# Which substitutions suit an antibody Fv against UPF0102 protein DDW86_08000?

The target is UPF0102 protein DDW86_08000 from a Clostridiales bacterium, and the binder is an antibody Fv, a heavy-chain and a light-chain variable domain.

Target sequence: MNQRKGENRILSTYRRELGKWGEEQACQYLIRQGYRIVYRNYRCPFGEVDIIASGEDQLVFAEVKTRTSTAFGTPAQAVNRKKQSRYRKAALCFLQDRHWKNASCRFDILEVFVRPDSSFHIHHIPNAYGV

Starting Fv, heavy chain then light chain: VH: EVQLVESGGGLVQPGGSLRLSCAASGFKIIYHAIHWVRQAPGKGLEWVASINLLIQYTSYADSVKGRFTISADTSKNTAYLQMNSLRAEDTAVYYCARANNGYDYDGAYFDYWGQGTLVTVSS VL: DIQMTQSPSSLSASVGDRVTITCRASQSISSYLAWYQQKPGKAPKLLIYSASSLQSGVPSRFSGSRSGTDFTLTISSLQPEDFATYYCQQARDVRRTFGQGTKVEIK

Binder residues are numbered sequentially along each chain, not by an antibody scheme. Everything said here about structure, contacts and binding was computed by structure prediction; none of it was measured.

The modelled site on the target has three parts: a helical face (Tyr14, Glu17, Leu18, Lys20, Trp21, Gln25, Tyr29, Arg32), an edge strand (Val114, Arg115, then Ser118 to Ile122) and the loop residues Thr68, Pro116 and Asp117. It therefore offers aromatic surface, charges of both signs and exposed strand backbone. Each step below was tried on the running best of that moment.

## Step 1: heavy-chain Q56F / light-chain V94H

Heavy-chain Gln56, in CDR-H2, lay against the target's Tyr14. Light-chain Val94, in CDR-L3, rested on Pro116 and Asp117. The pair scored below the starting design, which stayed the running best. Phe56 covered Leu11 as well as Tyr14, but His94 only just reached Asp117 and lost Pro116, even though light-chain Arg96 gained a salt bridge with Asp117. A likely reason is that polar histidine suited the proline less well than valine did, though the two substitutions were not separated.

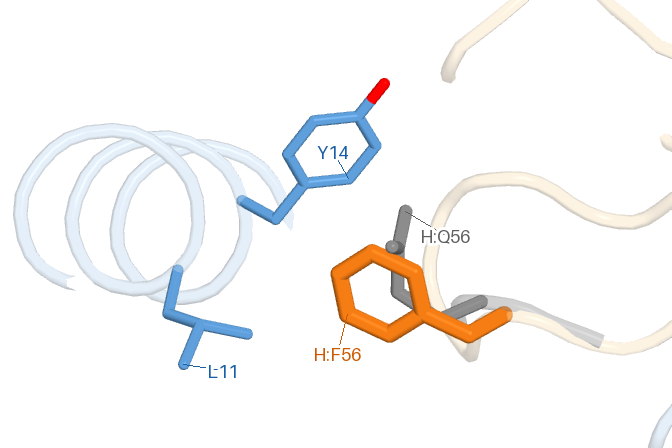
Close-up of heavy-chain Q56F, with the old side chain in gray, the new one in orange and the target's Leu11 and Tyr14 in blue. In every panel, a dashed line is a polar contact in that particular model; the text follows the consensus of the predictions, so the two can differ.

## Step 2: heavy-chain Y31F / heavy-chain N101Q

Tyr31, in CDR-H1, hydrogen-bonded to the target's Glu17 and lay against Trp21. Asn101, in CDR-H3, touched Trp21 and Phe120. By the score this pair was inferior, and it was dropped. The model could not place either new residue with confidence, so the contacts say little. One plausible factor is that phenylalanine lacks the hydroxyl tyrosine can use to hydrogen-bond with Glu17.

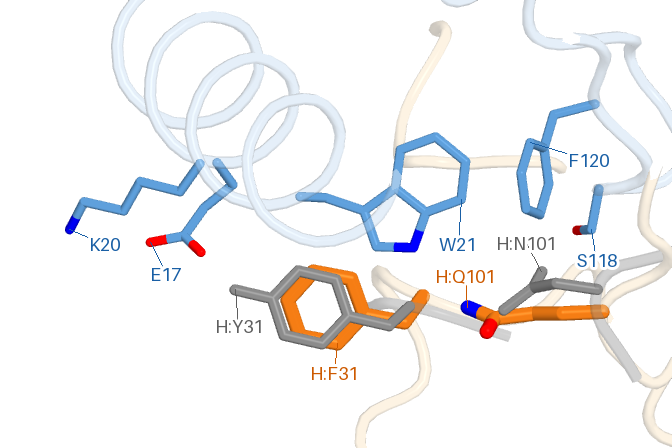
Close-up of heavy-chain Y31F and N101Q, with the target's Glu17, Lys20, Trp21, Ser118 and Phe120.

## Step 3: light-chain Y32L / light-chain V94L

Light-chain Tyr32, in CDR-L1, made only marginal contact with the target's Arg115, while Val94 still covered Pro116 and Asp117. This pair scored above the starting design and became the running best. Leu32 had no lasting contact with the target, and Leu94 kept both of its predecessor's neighbors. On the heavy chain, Tyr31 now also lay against Glu17, Ala33 met Asp117, and the Asn52 side chain hydrogen-bonded to the backbone of Arg115. Leucine's larger nonpolar side chain may suit the surface at Pro116, but the gain belongs to the pair.

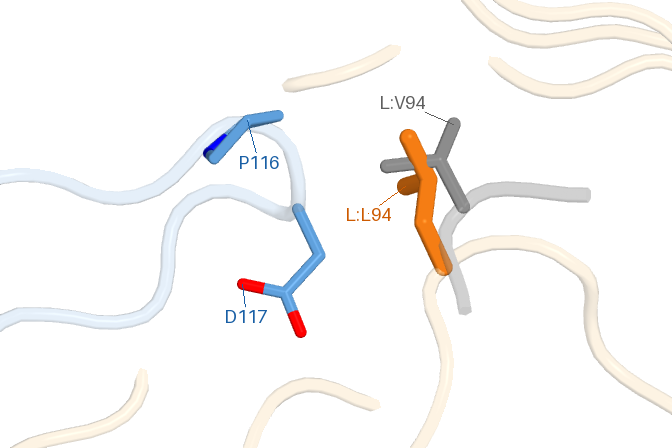
Close-up of light-chain V94L, with the target's Pro116 and Asp117.

## Step 4: heavy-chain G102H / heavy-chain Y103K

Both residues sit in CDR-H3. Gly102 shared a backbone-to-backbone hydrogen bond with the target's Phe120, and Tyr103 nestled among Tyr29, Arg32, Phe120 and Ile122. The predicted effect was negative, and the running best stood. His102 held no steady contact, and Lys103 kept only a faint one with Arg32. Asp104 also lost its backbone pairing with Phe120, and Asn101 its contact with Trp21. Lysine probably fitted poorly because it has no aromatic ring and carries the same charge as Arg32.

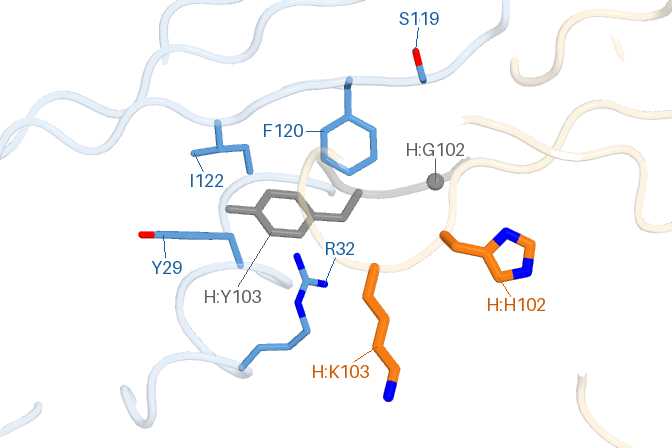
Close-up of heavy-chain G102H and Y103K, with the target's Tyr29, Arg32, Ser119, Phe120 and Ile122.

## Step 5: heavy-chain L53D / light-chain A91G

Heavy-chain Leu53, in CDR-H2, only grazed the target's Tyr14, and light-chain Ala91, in CDR-L3, only grazed Asp117. The score hardly moved, so the running best was kept. Asp53 hydrogen-bonded to Tyr14 and lay against it, while Gly91 had no steady contact. In CDR-H3, new contacts with Ser118 and His121 came as others with Trp21 and Tyr29 went, and Tyr31 lost its packing against Glu17. These gains and losses may have roughly cancelled.

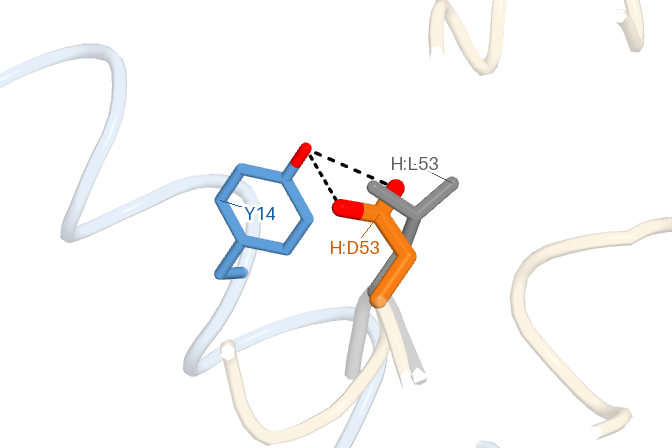
Close-up of heavy-chain L53D, with the target's Tyr14.

## Step 6: heavy-chain L53Q / light-chain R96V

Leu53 was again the residue grazing Tyr14. Light-chain Arg96, in CDR-L3, lay against the target's Asp117 and formed a salt bridge with it. This pair scored far below the running best and was rejected. Gln53 did hydrogen-bond to Tyr14, but Val96 made no steady contact, and the heavy chain lost Gly102's backbone pairing with Phe120 and Ala108's contact with Asp117. The likeliest cost is the missing positive charge opposite Asp117, although glutamine's share cannot be ruled out.

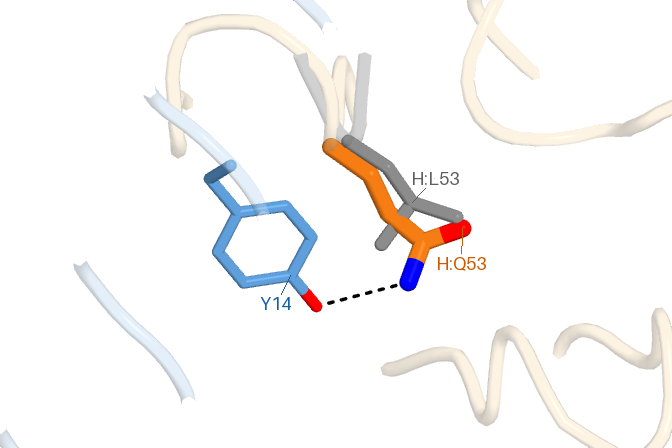
Close-up of heavy-chain L53Q, with the target's Tyr14.

## Step 7: heavy-chain Y57S / heavy-chain D104Y

Tyr57, in CDR-H2, covered the target's Pro116. Asp104, in CDR-H3, paired backbone to backbone with Phe120 and hydrogen-bonded to His121. The result was level with the running best, which stayed in place. Ser57 kept only a slight touch on Pro116, whereas Tyr104 retained the backbone pairing and lay against Phe120 and His121. Asn101 gained hydrogen bonds to Trp21 and Ser118. Tyrosine's aromatic contacts may have made up for what serine gave away.

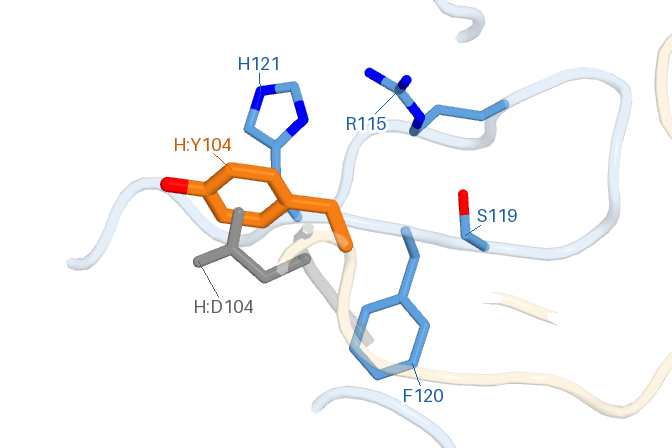
Close-up of heavy-chain D104Y, with the target's Arg115, Ser119, Phe120 and His121.

## Step 8: heavy-chain L53A / heavy-chain N100S

Leu53 still made only light contact with Tyr14, and Asn100, in CDR-H3, was similarly marginal beside the target's Asp117 and Ser118. The pair was inferior by the score, and neither substitution was kept. Ala53 and Ser100 made the same faint contacts as the residues they replaced, so the contacts do not explain the drop.

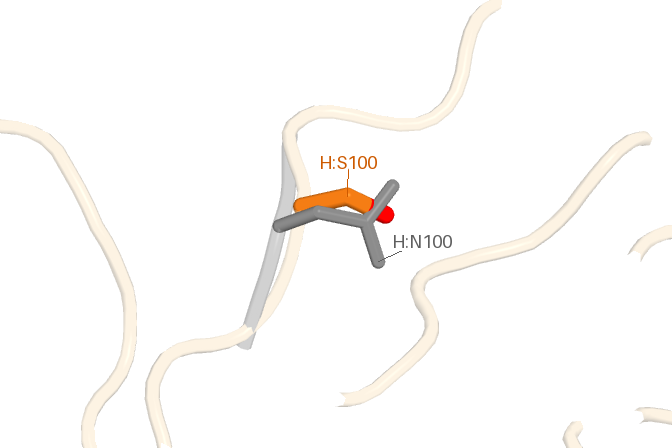
Close-up of heavy-chain N100S, where no target residue is close enough to be drawn.

## Step 9: heavy-chain Y31G / heavy-chain N52A

Tyr31 hydrogen-bonded to Glu17 and lay against both Glu17 and Trp21. Asn52, in CDR-H2, used its side chain to hydrogen-bond to the backbone of Arg115 and Pro116. The predicted effect was strongly negative, and the running best was unchanged. Neither new residue was placed with confidence. Glycine and alanine have no side-chain group that could replace those hydrogen bonds, which probably accounts for much of the fall, but the two losses cannot be weighed separately.

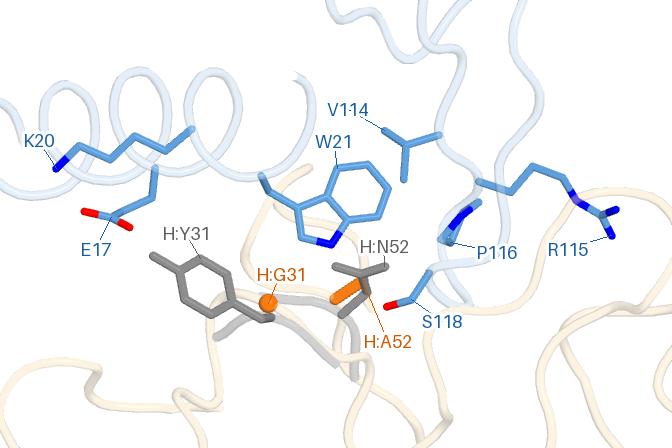
Close-up of heavy-chain Y31G and N52A, with the target's Glu17, Lys20, Trp21, Val114, Arg115, Pro116 and Ser118.

## Step 10: heavy-chain N101G / heavy-chain G102S

Asn101 lay against Trp21, and Gly102 held its backbone pairing with Phe120. The score came out about equal, so nothing was carried forward. Gly101 made only weak contacts, from Asp117 to Phe120, while Ser102 preserved the backbone pairing. Nearby, the Asn52 side chain turned from the backbone of Arg115 to Ser118, and Ala33 lost its contacts with Asp117 and Ser118. Serine is small, which may be why the backbone pairing survived here and not with histidine.

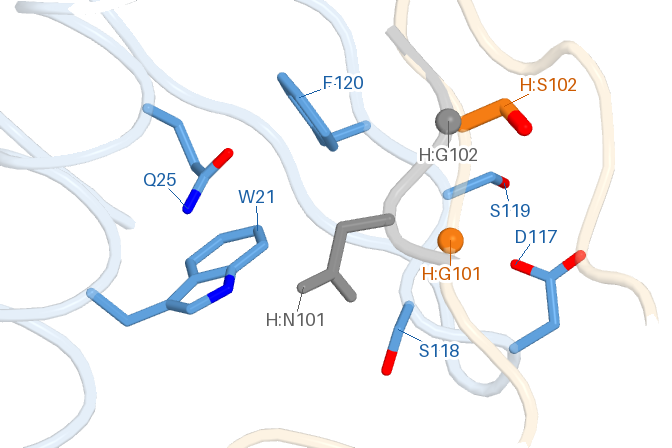
Close-up of heavy-chain N101G and G102S, with the target's Trp21, Gln25, Asp117, Ser118, Ser119 and Phe120.

## Step 11: heavy-chain I55V / heavy-chain D104N

Ile55, in CDR-H2, sat against the target's Thr68 and Pro116. Asp104 paired with the Phe120 backbone and hydrogen-bonded to His121. Again the score was essentially unchanged, and the running best remained. Val55 touched Val114 in addition to the same two neighbors, and Asn104 kept both of aspartate's hydrogen bonds. Both replacements resemble the originals in size, which probably explains the small effect.

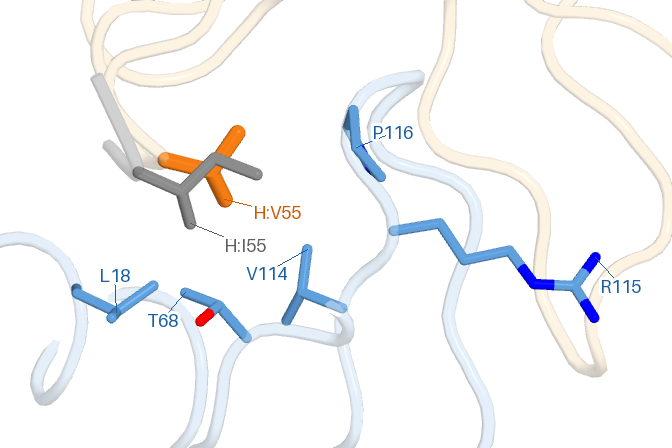
Close-up of heavy-chain I55V, with the target's Leu18, Thr68, Val114, Arg115 and Pro116.

## Step 12: heavy-chain Y31R / heavy-chain A33S

Tyr31 had its hydrogen bond to Glu17 and its contact with Trp21. Ala33, also in CDR-H1, lay against Asp117 and hydrogen-bonded to Ser118 through its own backbone. This pair scored neither clearly above nor clearly below the running best, which was retained. Arg31 formed salt bridges with Glu17 and Glu24 and still covered Trp21. Ser33 added side-chain hydrogen bonds to Ser118 and to the backbone of Asp117. Arginine's positive charge suits the two glutamates, yet the contacts do not show why so many additions brought no gain.

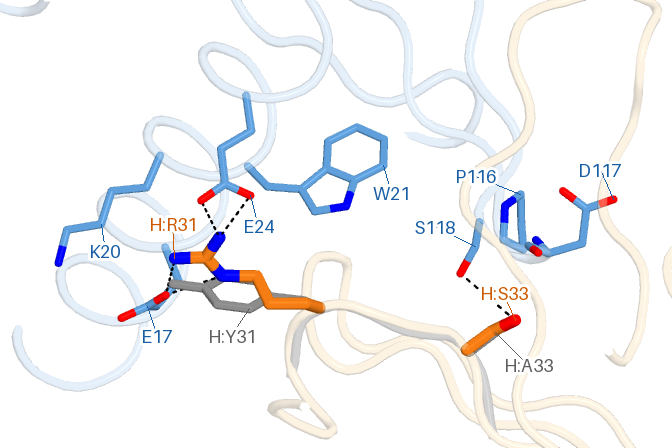
Close-up of heavy-chain Y31R and A33S, with the target's Glu17, Lys20, Trp21, Glu24, Pro116, Asp117 and Ser118.

## Step 13: heavy-chain Y31F / heavy-chain Y103P

Tyr31 made the same contacts with Glu17 and Trp21, and Tyr103 was surrounded by Tyr29, Arg32, Phe120 and Ile122. The pair scored far below the running best and was discarded. Phe31 kept Trp21 but lost Glu17, and Pro103 kept only Phe120. The backbone pairings of Gly102 and Asp104 with Phe120 also disappeared. Proline offers no aromatic ring and restricts the backbone, so it is the likelier main cause, with the lost tyrosine hydroxyl at 31 perhaps contributing.

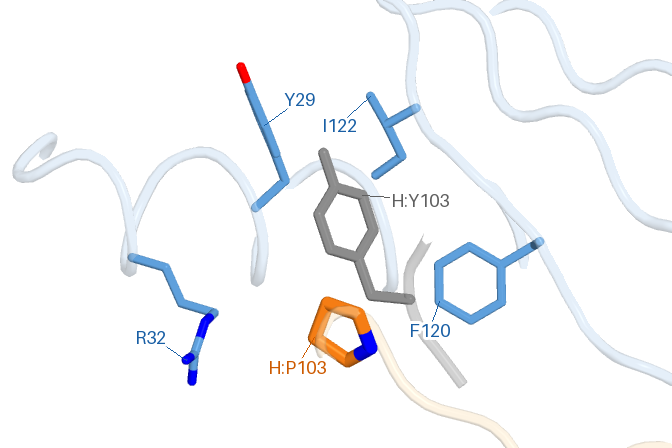
Close-up of heavy-chain Y103P, with the target's Tyr29, Arg32, Phe120 and Ile122.

## Step 14: heavy-chain I34M / heavy-chain A108T

Ile34, in CDR-H1, had no steady contact with the target. Ala108, late in CDR-H3, lay against Asp117 and Ser119. The predicted effect was positive, and the pair became the new running best. Met34 still made no steady contact. Thr108 hydrogen-bonded through its side chain to the backbone of Asp117 and lay against Ser118 and Ser119. Asn101 gained hydrogen bonds to Trp21 and Ser118, and Gly102 paired with the Ser118 backbone. Threonine's hydroxyl, which alanine lacks, is a plausible source of the gain, but methionine's part was not tested alone.

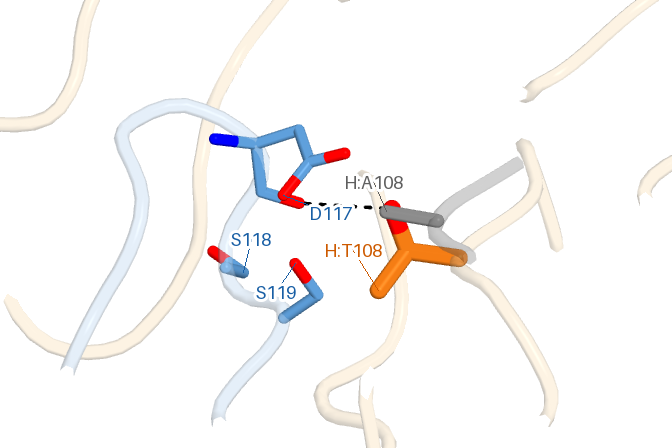
Close-up of heavy-chain A108T, with the target's Asp117, Ser118 and Ser119.

## Step 15: heavy-chain Y103F / heavy-chain D104Q

In the new running best, Tyr103 touched Tyr29, Phe120 and Ile122. Asp104 formed a salt bridge with the target's Arg115 and kept its backbone pairing with Phe120. This pair was inferior by the score, and the running best held. Phe103 kept all of tyrosine's neighbors and added Arg32. Gln104 kept the backbone pairing and its place against His121, but lost Arg115. Glutamine carries no charge to offer that arginine, which may explain the drop.

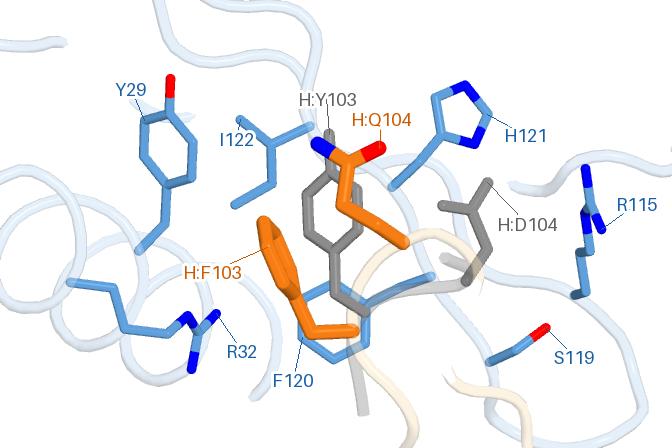
Close-up of heavy-chain Y103F and D104Q, with the target's Tyr29, Arg32, Arg115, Ser119, Phe120, His121 and Ile122.

## The resulting design

The overall best was the design from step 14, carrying light-chain Y32L and V94L and heavy-chain I34M and A108T. It scored far above the starting Fv, and its predicted interface is held with moderate confidence.

Best design, heavy chain then light chain: VH: EVQLVESGGGLVQPGGSLRLSCAASGFKIIYHAMHWVRQAPGKGLEWVASINLLIQYTSYADSVKGRFTISADTSKNTAYLQMNSLRAEDTAVYYCARANNGYDYDGTYFDYWGQGTLVTVSS VL: DIQMTQSPSSLSASVGDRVTITCRASQSISSLLAWYQQKPGKAPKLLIYSASSLQSGVPSRFSGSRSGTDFTLTISSLQPEDFATYYCQQARDLRRTFGQGTKVEIK

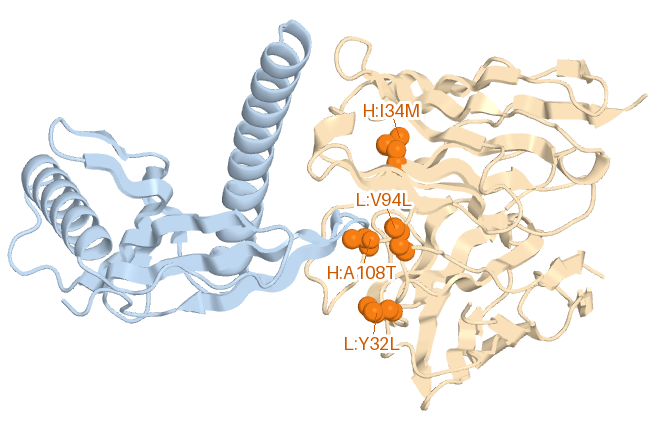
The whole final complex, with the target in pale blue, the binder in pale orange and the side chains that differ from the start as orange spheres.

## What this target wants from a binder

The predictions favor a heavy chain that does most of the work. At position 31, facing Glu17 and Trp21, they favor a side chain that can both hydrogen-bond or pair with the glutamate and cover the tryptophan. Tyrosine did this and arginine was tolerated, while phenylalanine and glycine appeared only in pairs that lost. Asn52 is best kept for its hydrogen bonds to the strand backbone, although it was only tested alongside Y31G.

In CDR-H3, position 102 should stay small so that its backbone can pair with Phe120: serine was tolerated, histidine was not favored. Position 103 wants an aromatic ring among Tyr29, Phe120 and Ile122, and lysine and proline are best avoided. Whether the tyrosine hydroxyl matters there is open. Position 104 tolerated asparagine and tyrosine in the earlier background, but aspartate is the safer choice now that it pairs with Arg115. Threonine at 108 looks useful against Asp117 and the neighboring serines.

On the light chain, the predictions favor a nonpolar residue at 94, with leucine the best seen, and arginine at 96 to answer Asp117. Positions 55 and 57 seem more forgiving. Position 53 is unsettled: aspartate was neutral, while alanine and glutamine lost in company that may have been to blame.